Designing a minibinder for the MazG catalytic core

The binder covers a largely helical surface on the putative catalytic core domain of the NTP pyrophosphohydrolase MazG, where hydrophobic side chains lie among polar and charged ones. Everything said here about structures and binding comes from computational prediction, with no measurements behind it.

Target sequence: MNKMTHEQFLLMKLAEEASEIAQIALKTAQFGMTEKHPDMALNNKERIHLELNDLLAVVDELNTWAKFGFKENYAAKINKIEKLNKYLGYSVSLGKVENVPAIFNEAARGGNE

Starting binder: SEKAAAAVQLGNVFKSALDIVKNTKPTKEEIKDVMDLLGKKHKDFIDEYGSFEELDKYFEAVMKQIAERL

Co-folded model of the target and the binder:
């Protein structure tokens, strides 16, 4: 009789949370951050926040019980952001996504400097 | 132009990196790693395209603000 290990259970939960995030992200892109299903207490932005915390909790459990060793990596995040900016630029050039504001004008800098 | 578009893309990377440093609590070692990475990206831009005044000014401002969190 083959039982699932604790590590395998946590990996299954990781996959489950990733799938739920993907579903909510697609609905949010379609209906907006502030859209709220009448049967639910939370809007889509709040739901994404909740599912992200659920995902992070599963990662924390993998670190605790399976010596997973995950830690936030700033270089990896910045390199991914660079890729995202290139993908966005390409999507804009195809007419699929609205223009990216330039950081060099007042609107691109906003009040967040 | 290709240079101007690349400068905007890299400038947006610098802004994102600054926001990440401001919105999280990186260690001093992590801050130094970010500064080294951004420096390499800026140097690579200059090696490929040459200097771009607006980008260079923004890079220096971002690096100063990141360094203040050491």

The binder has three helices and 70 residues, so every residue numbered above 70 belongs to the target. At the start, binder helices 1 and 2 and the loop between them cover the target helix bearing Y74, I78 and E82. Helices 1 and 3 also reach the target's A102, I103 and F104. Each mutant is made from, and compared with, the best design so far, which we call the template.

Mutant 1. Our calculations indicate that A to E at position 4, K to F at position 15 and D to E at position 33 together favor complex formation. F15, in helix 1, settles against the target's I103, whereas the lysine had no lasting contact, and binder N12 gains a hydrogen bond to the I103 backbone. Neither position 4 nor 33 holds a steady contact before or after, so covering a hydrophobic side chain with an aromatic ring is the likeliest benefit. This mutant becomes the template.

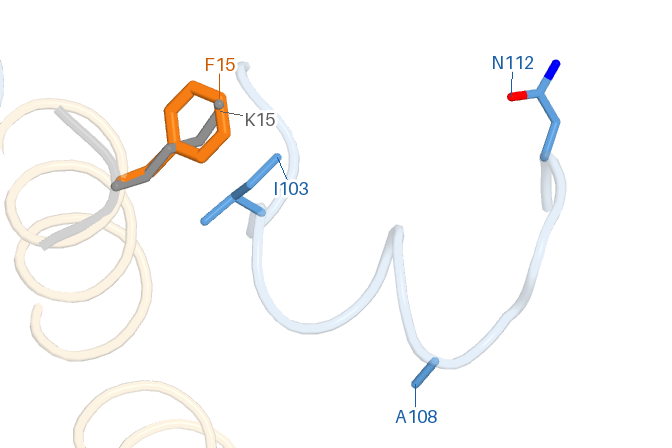
K to F at position 15 near target I103, A108 and N112, with the old side chain gray, the new one orange and target residues blue. Each close-up shows one of several predicted models, with close polar atoms joined by dashes; the discussion ignores those that don't recur across predictions.

Mutant 2. I to M at position 20, E to R at position 30 and Y to H at position 58: predicted to weaken binding greatly. In the template, I20 and E30 lie against the target's Y74, and Y58 against I103 and F104. The mutant cannot be placed reliably on the target, so its contacts offer no explanation. We keep the template.

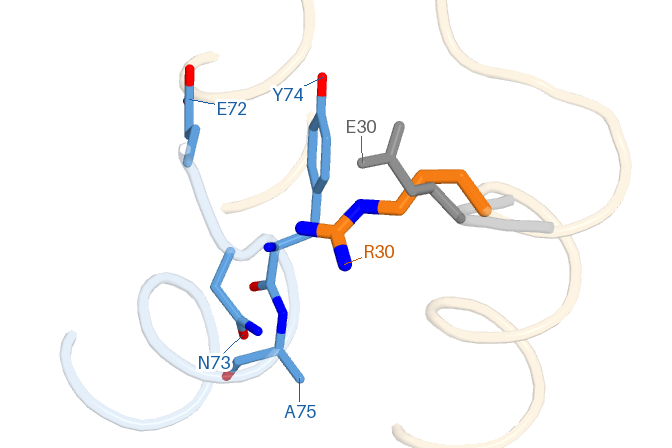
E to R at position 30, laid onto the earlier design's pose, near target E72, N73, Y74 and A75.

Mutant 3. We evaluate A to M at position 5, T to N at position 24 and P to M at position 26. This binder is predicted to bind more strongly than the template. Loop residues 24 and 26 still touch the target's Y74, although the threonine's hydrogen bond is gone, and M5 has no stable partner. Binder L37 gains contact with N79 while V34 leaves Y74. Flexible methionine may fit the ring better than proline, but the contacts do not clearly explain the gain. All three substitutions carry forward.

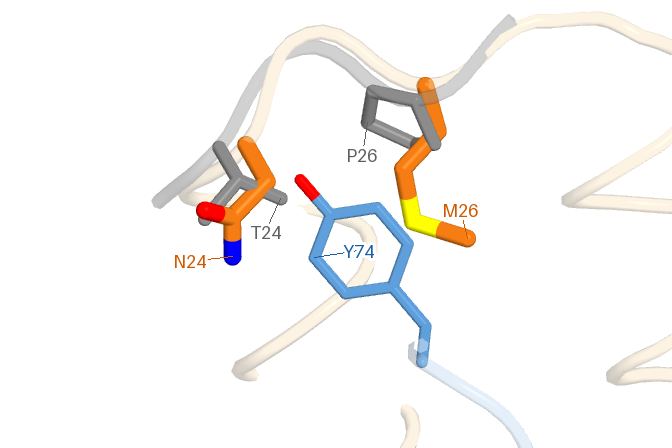
T to N at position 24 and P to M at position 26, beside target Y74.

Mutant 4. With M to I at position 5 and V to I at positions 13 and 34, the modelled binder appears to underperform the template. I5 stays free of steady contacts. I13 adds the target's I81 to its contact with E82, and I34 spreads from I78 to Y74 and A75. However, binder Q9 loses N85 and K86, and K41 no longer rests against E82. The extra bulk may disturb neighboring contacts.

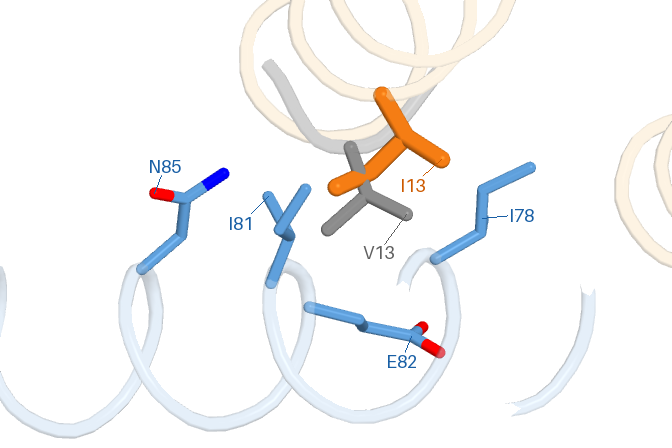
V to I at position 13, with target I78, I81, E82 and N85.

Mutant 5. Our calculations indicate that V to M at position 13, L to E at position 55 and Y to L at position 58 disfavor complex formation. M13 extends to the target's I78, but helix 3 largely lets go of F104: E55 has no steady contact and L58 only grazes it. A carboxylate is a poor partner for a phenyl ring, which may contribute. Binder K41 also loses its hydrogen bond to N79.

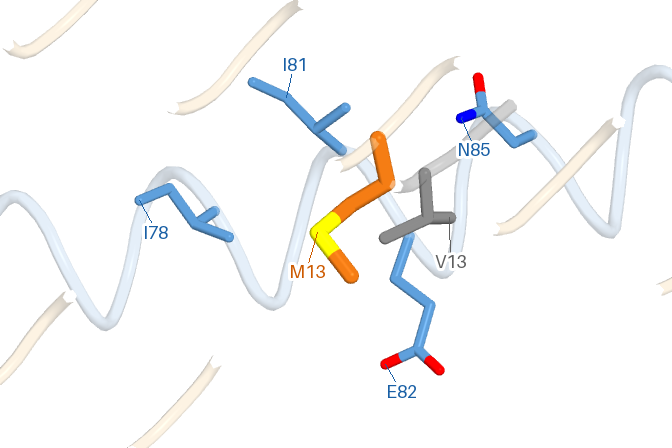
V to M at position 13, with target I78, I81, E82 and N85.

Mutant 6. A to L at position 7, V to E at position 8 and N to D at position 12: predicted to strengthen binding. All lie in helix 1. L7 rests on the target's F104, which alanine hardly reached. E8 keeps contact with A102 and adds a hydrogen bond to N105 and a salt bridge to R109, which binder E4 now pairs with too. D12 hydrogen-bonds to the backbone of F104 as well as I103, plausibly because a carboxylate readily accepts bonds from neighboring NH groups. Binder F52 and E54 lose their hold on F104, while Y58 gains A108. This is the new template.

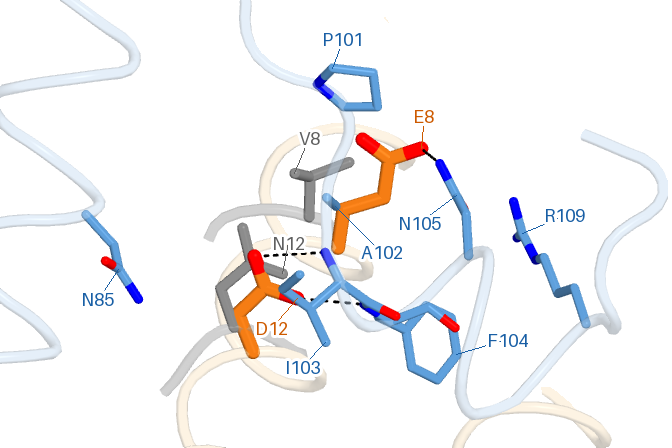
N to D at position 12 and V to E at position 8, with target N85, A102, I103, F104, N105 and R109.

Mutant 7. We evaluate M to Q at position 5, L to A at position 7 and D to N at position 12. This binder is expected to bind more weakly than the template. Position 5 skims the target's G89 either way. A7 scarcely reaches F104, and N12 bonds to the backbone of I103 alone. Binder E4 and E8 are still present but lose their salt bridges to R109, suggesting that these pairings depend on how helix 1 is seated.

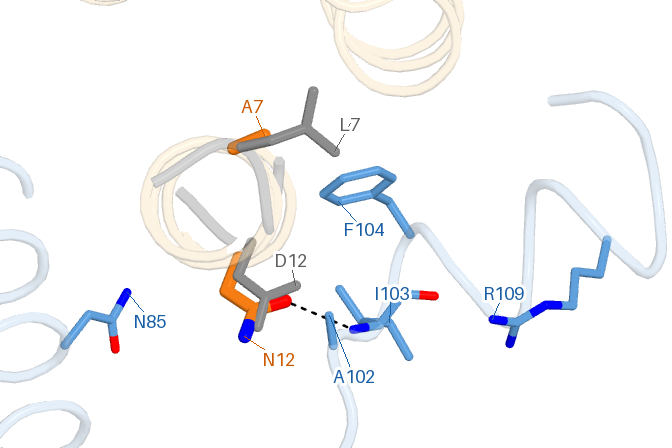
D to N at position 12 and L to A at position 7, with target N85, A102, I103, F104 and R109.

Mutant 8. With L to I at position 7, D to L at position 12 and L to M at position 55, the binder appears in the models to fall short of the template. I7 and M55 maintain contact with the target's F104. L12 touches N85 and I103, but its side chain cannot hydrogen-bond. Binder E8 takes over the bonds to the I103 and F104 backbone and gives up N105, so this backbone seems to call for a polar partner.

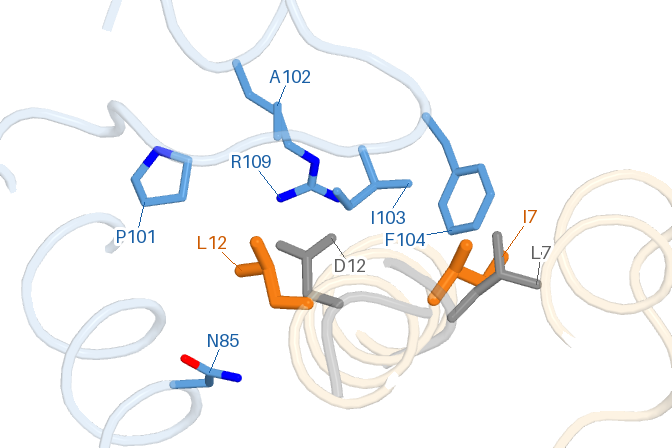
D to L at position 12 and L to I at position 7, with target N85, A102, I103, F104 and R109.

Mutant 9. Our calculations indicate that D to A at position 12, V to I at position 34 and L to M at position 37 strongly disfavor complex formation. In helix 2, I34 gains the target's Y74 while M37 loses N79. A12 forfeits the backbone bonds to I103 and F104, and the binder's links to N105 and R109 vanish too. Removing the aspartate is a plausible cause, though it is not tested alone.

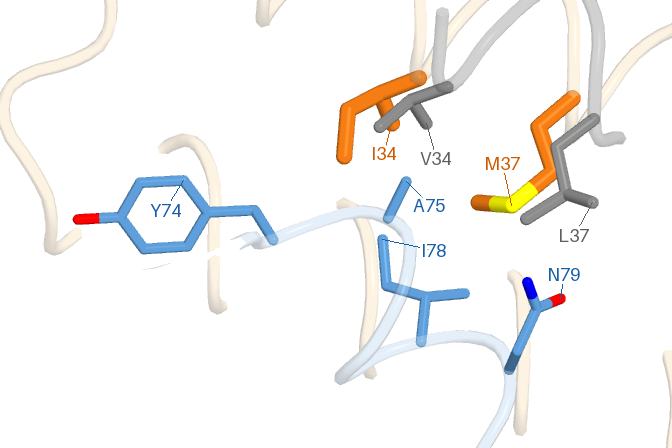
L to M at position 37 and V to I at position 34, with target Y74, A75, I78 and N79.

Mutant 10. D to N at position 12, V to R at position 13 and S to M at position 16: predicted to weaken binding sharply. No trustworthy arrangement of the complex emerges. Mutant 7 could be placed despite N12, so the long side chains may add to the trouble, crowding sites where valine and serine met the target's E82 and I81.

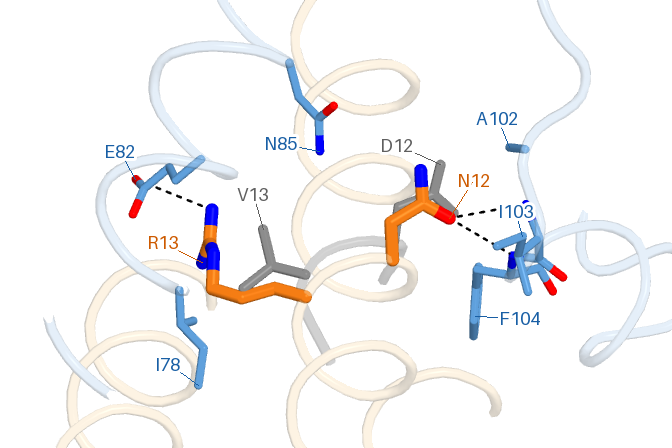
D to N at position 12 and V to R at position 13, with target I78, E82, N85, A102, I103 and F104.

Mutant 11. We evaluate L to F at position 38, K to R at position 41 and E to I at position 54. This binder is predicted to bind far more weakly than the template. F38 meets the target's I78 more fully than leucine, and R41 reproduces the lysine's bonds to N79 and E82. I54 lies against F104, A108 and R109, where glutamate made only glancing contact. Binder E4 and E8 lose their salt bridges, perhaps because a hydrophobic neighbor replaces an acidic one beside R109.

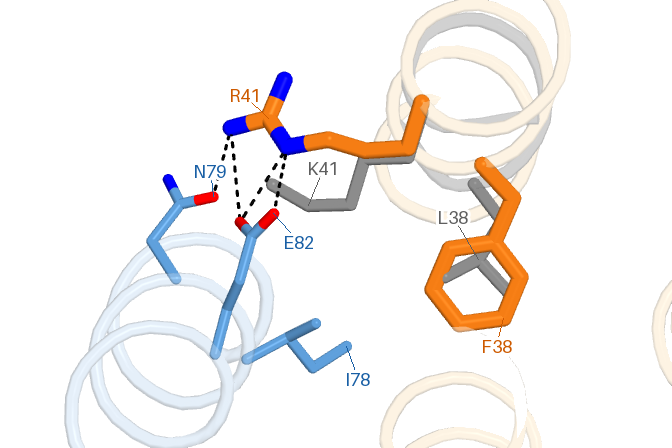
K to R at position 41 and L to F at position 38, with target I78, N79 and E82.

Mutant 12. With E to A at position 4, M to T at position 5 and S to I at position 16, the modelled binder appears weaker than the template. Alanine cannot form the salt bridge to the target's R109, T5 drifts from G89, and I16 touches I81 just as serine did. Binder E8 also loses N105, and Y58 loses A108. The larger side chain at 16 seems to offer nothing in return.

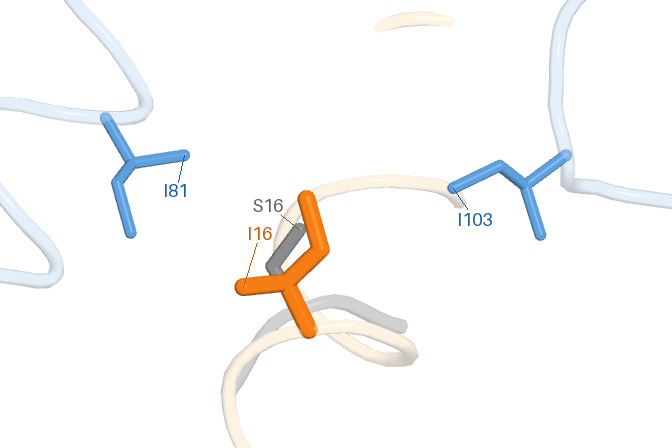
S to I at position 16, with target I81 and I103.

Mutant 13. Our calculations indicate that F to W at position 15, N to Q at position 24 and Y to H at position 58 disfavor complex formation. Q24 stays beside the target's Y74, but W15 loses I103, perhaps because its larger ring fits poorly. The smaller H58 retains F104 without reaching A107 or A108. Helix 1 also loses its bonds to N105 and R109.

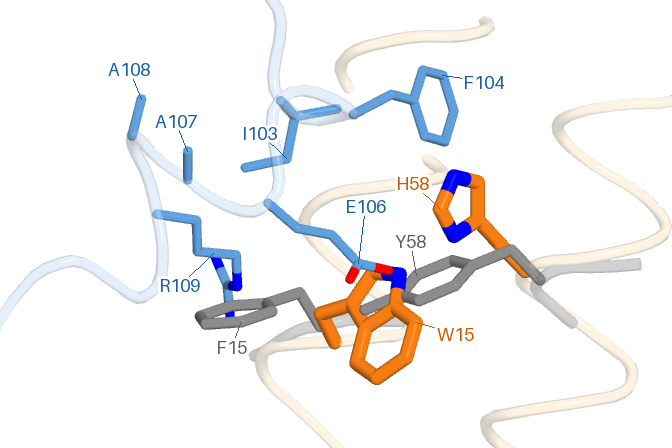
Y to H at position 58 and F to W at position 15, with target I103, F104, A107, A108 and R109.

Mutant 14. E to N at position 30, L to V at position 38 and Y to F at position 58: predicted to weaken binding substantially. Neutral N30 keeps the target's Y74 but loses the glutamate's salt bridge to K71. V38 gives up a faint contact with I78, and F58 holds F104 without A107 or A108. The binder also shifts on the target and loses its bonds to N105 and R109, so the cost is hard to assign.

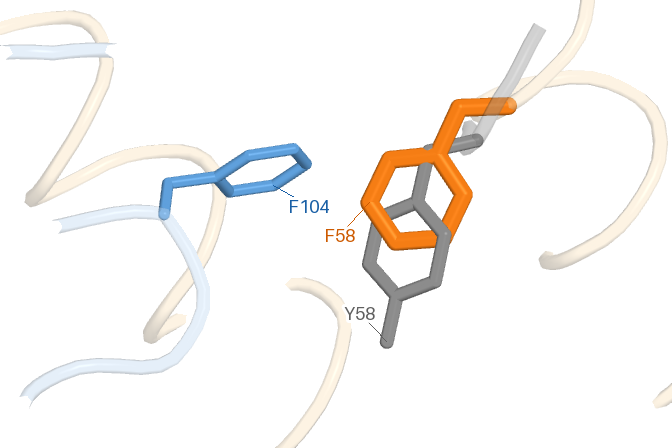
Y to F at position 58 near target F104, with the old binder laid onto the new pose.

Mutant 15. We evaluate D to Y at position 12, E to D at position 30 and L to F at position 55. This binder is expected to bind less strongly than the template. D30 preserves the salt bridge to the target's K71. Y12 touches I81, N85 and F104 but lacks the aspartate's backbone bonds, while F55 loses F104. Aromatic bulk apparently does not make up for the fit of the smaller residues.

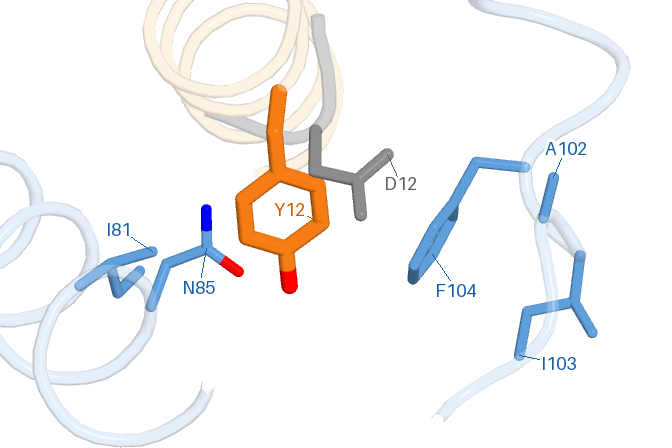
D to Y at position 12, with target I81, N85, A102, I103 and F104.

Mutant 16. With E to G at position 4, F to L at position 15 and I to Y at position 20, the modelled binder appears to fall far behind the template. L15 still meets the target's I103, and Y20 spreads from Y74 to K77, I78 and I81. G4 loses the salt bridge to R109, and glycine tends to destabilize helices. These costs may outweigh the broader contact, or the tyrosine itself may fit badly.

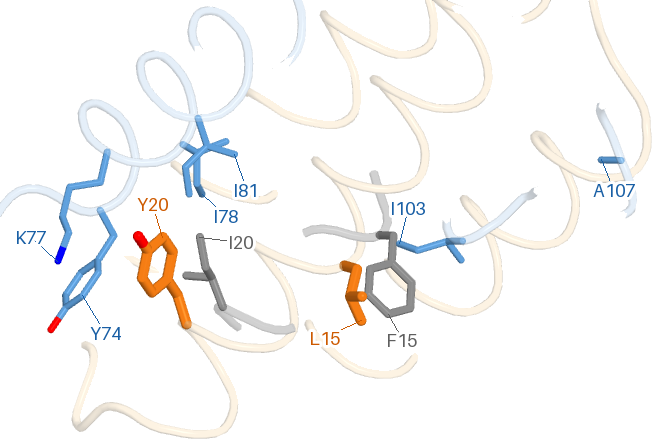
I to Y at position 20 and F to L at position 15, with target Y74, K77, I78, I81, I103 and A107.

Mutant 17. Our calculations indicate that V to I at position 13, E to Q at position 30 and L to Q at position 55 strongly disfavor complex formation. I13 again adds the target's I81. Uncharged Q30 loses the salt bridge to K71, polar Q55 leaves F104, and the helix 1 bonds to N105 and R109 disappear. Loosening both ends of the interface together may explain the large drop.

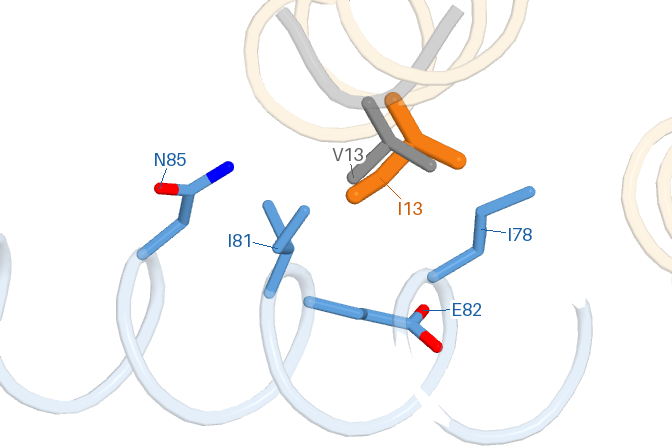
V to I at position 13, with target I78, I81, E82 and N85.

Mutant 18. E to T at position 8, D to T at position 12 and M to Y at position 26: predicted to weaken binding severely. The complex cannot be modelled with any certainty. The threonines remove the carboxylates that engaged the target's N105, R109 and backbone at I103 and F104. That is a likely liability, although tyrosine in place of the methionine beside Y74 could also matter.

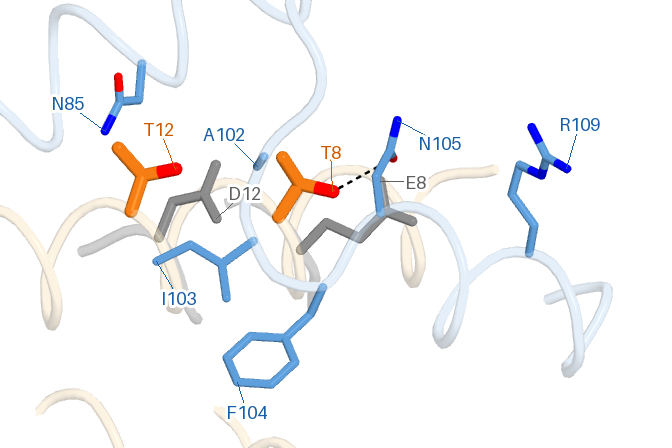
D to T at position 12 and E to T at position 8, with target N85, A102, I103, F104, N105 and R109.

The best design overall is mutant 6, which carries the substitutions of mutants 1, 3 and 6. Its interface is modelled with confidence, and it is predicted to bind far better than the starting binder.

Final binder: SEKEMALEQLGDVFFSALDIVKNNKMTKEEIKEVMDLLGKKHKDFIDEYGSFEELDKYFEAVMKQIAERL

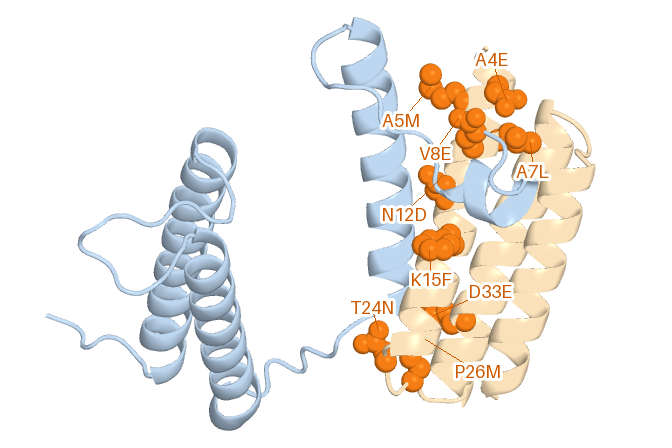
The whole final complex, with the target pale blue, the binder pale orange and side chains that differ from the start as orange spheres.

What does this target want? Because substitutions come in groups, the preferences at single positions are inferences. The predictions favor an acidic helix 1, with D12 bonding to the target's backbone at I103 and F104, E8 reaching N105, and E4 and E8 pairing with R109. Beside these they favor hydrophobic cover: binder F15 on the target's I103, L7 and L55 on F104, and Y58 across F104, A107 and A108.

Along the target's other contact helix, the predictions favor compact binder residues at 13, 16 and 34, with I20, N24 and M26 around Y74 and L37 against A75 and I78. An acid at binder position 30 complements the target's K71, and K41 serves N79 and E82.

The predictions argue against replacing D12 or Y58, removing the acids at 4, 8 or 30, or putting a polar residue at 55. They also discourage adding bulk at 13, 16, 20 or 34 merely to touch more of the target, since every mutant that does so is predicted to bind more weakly.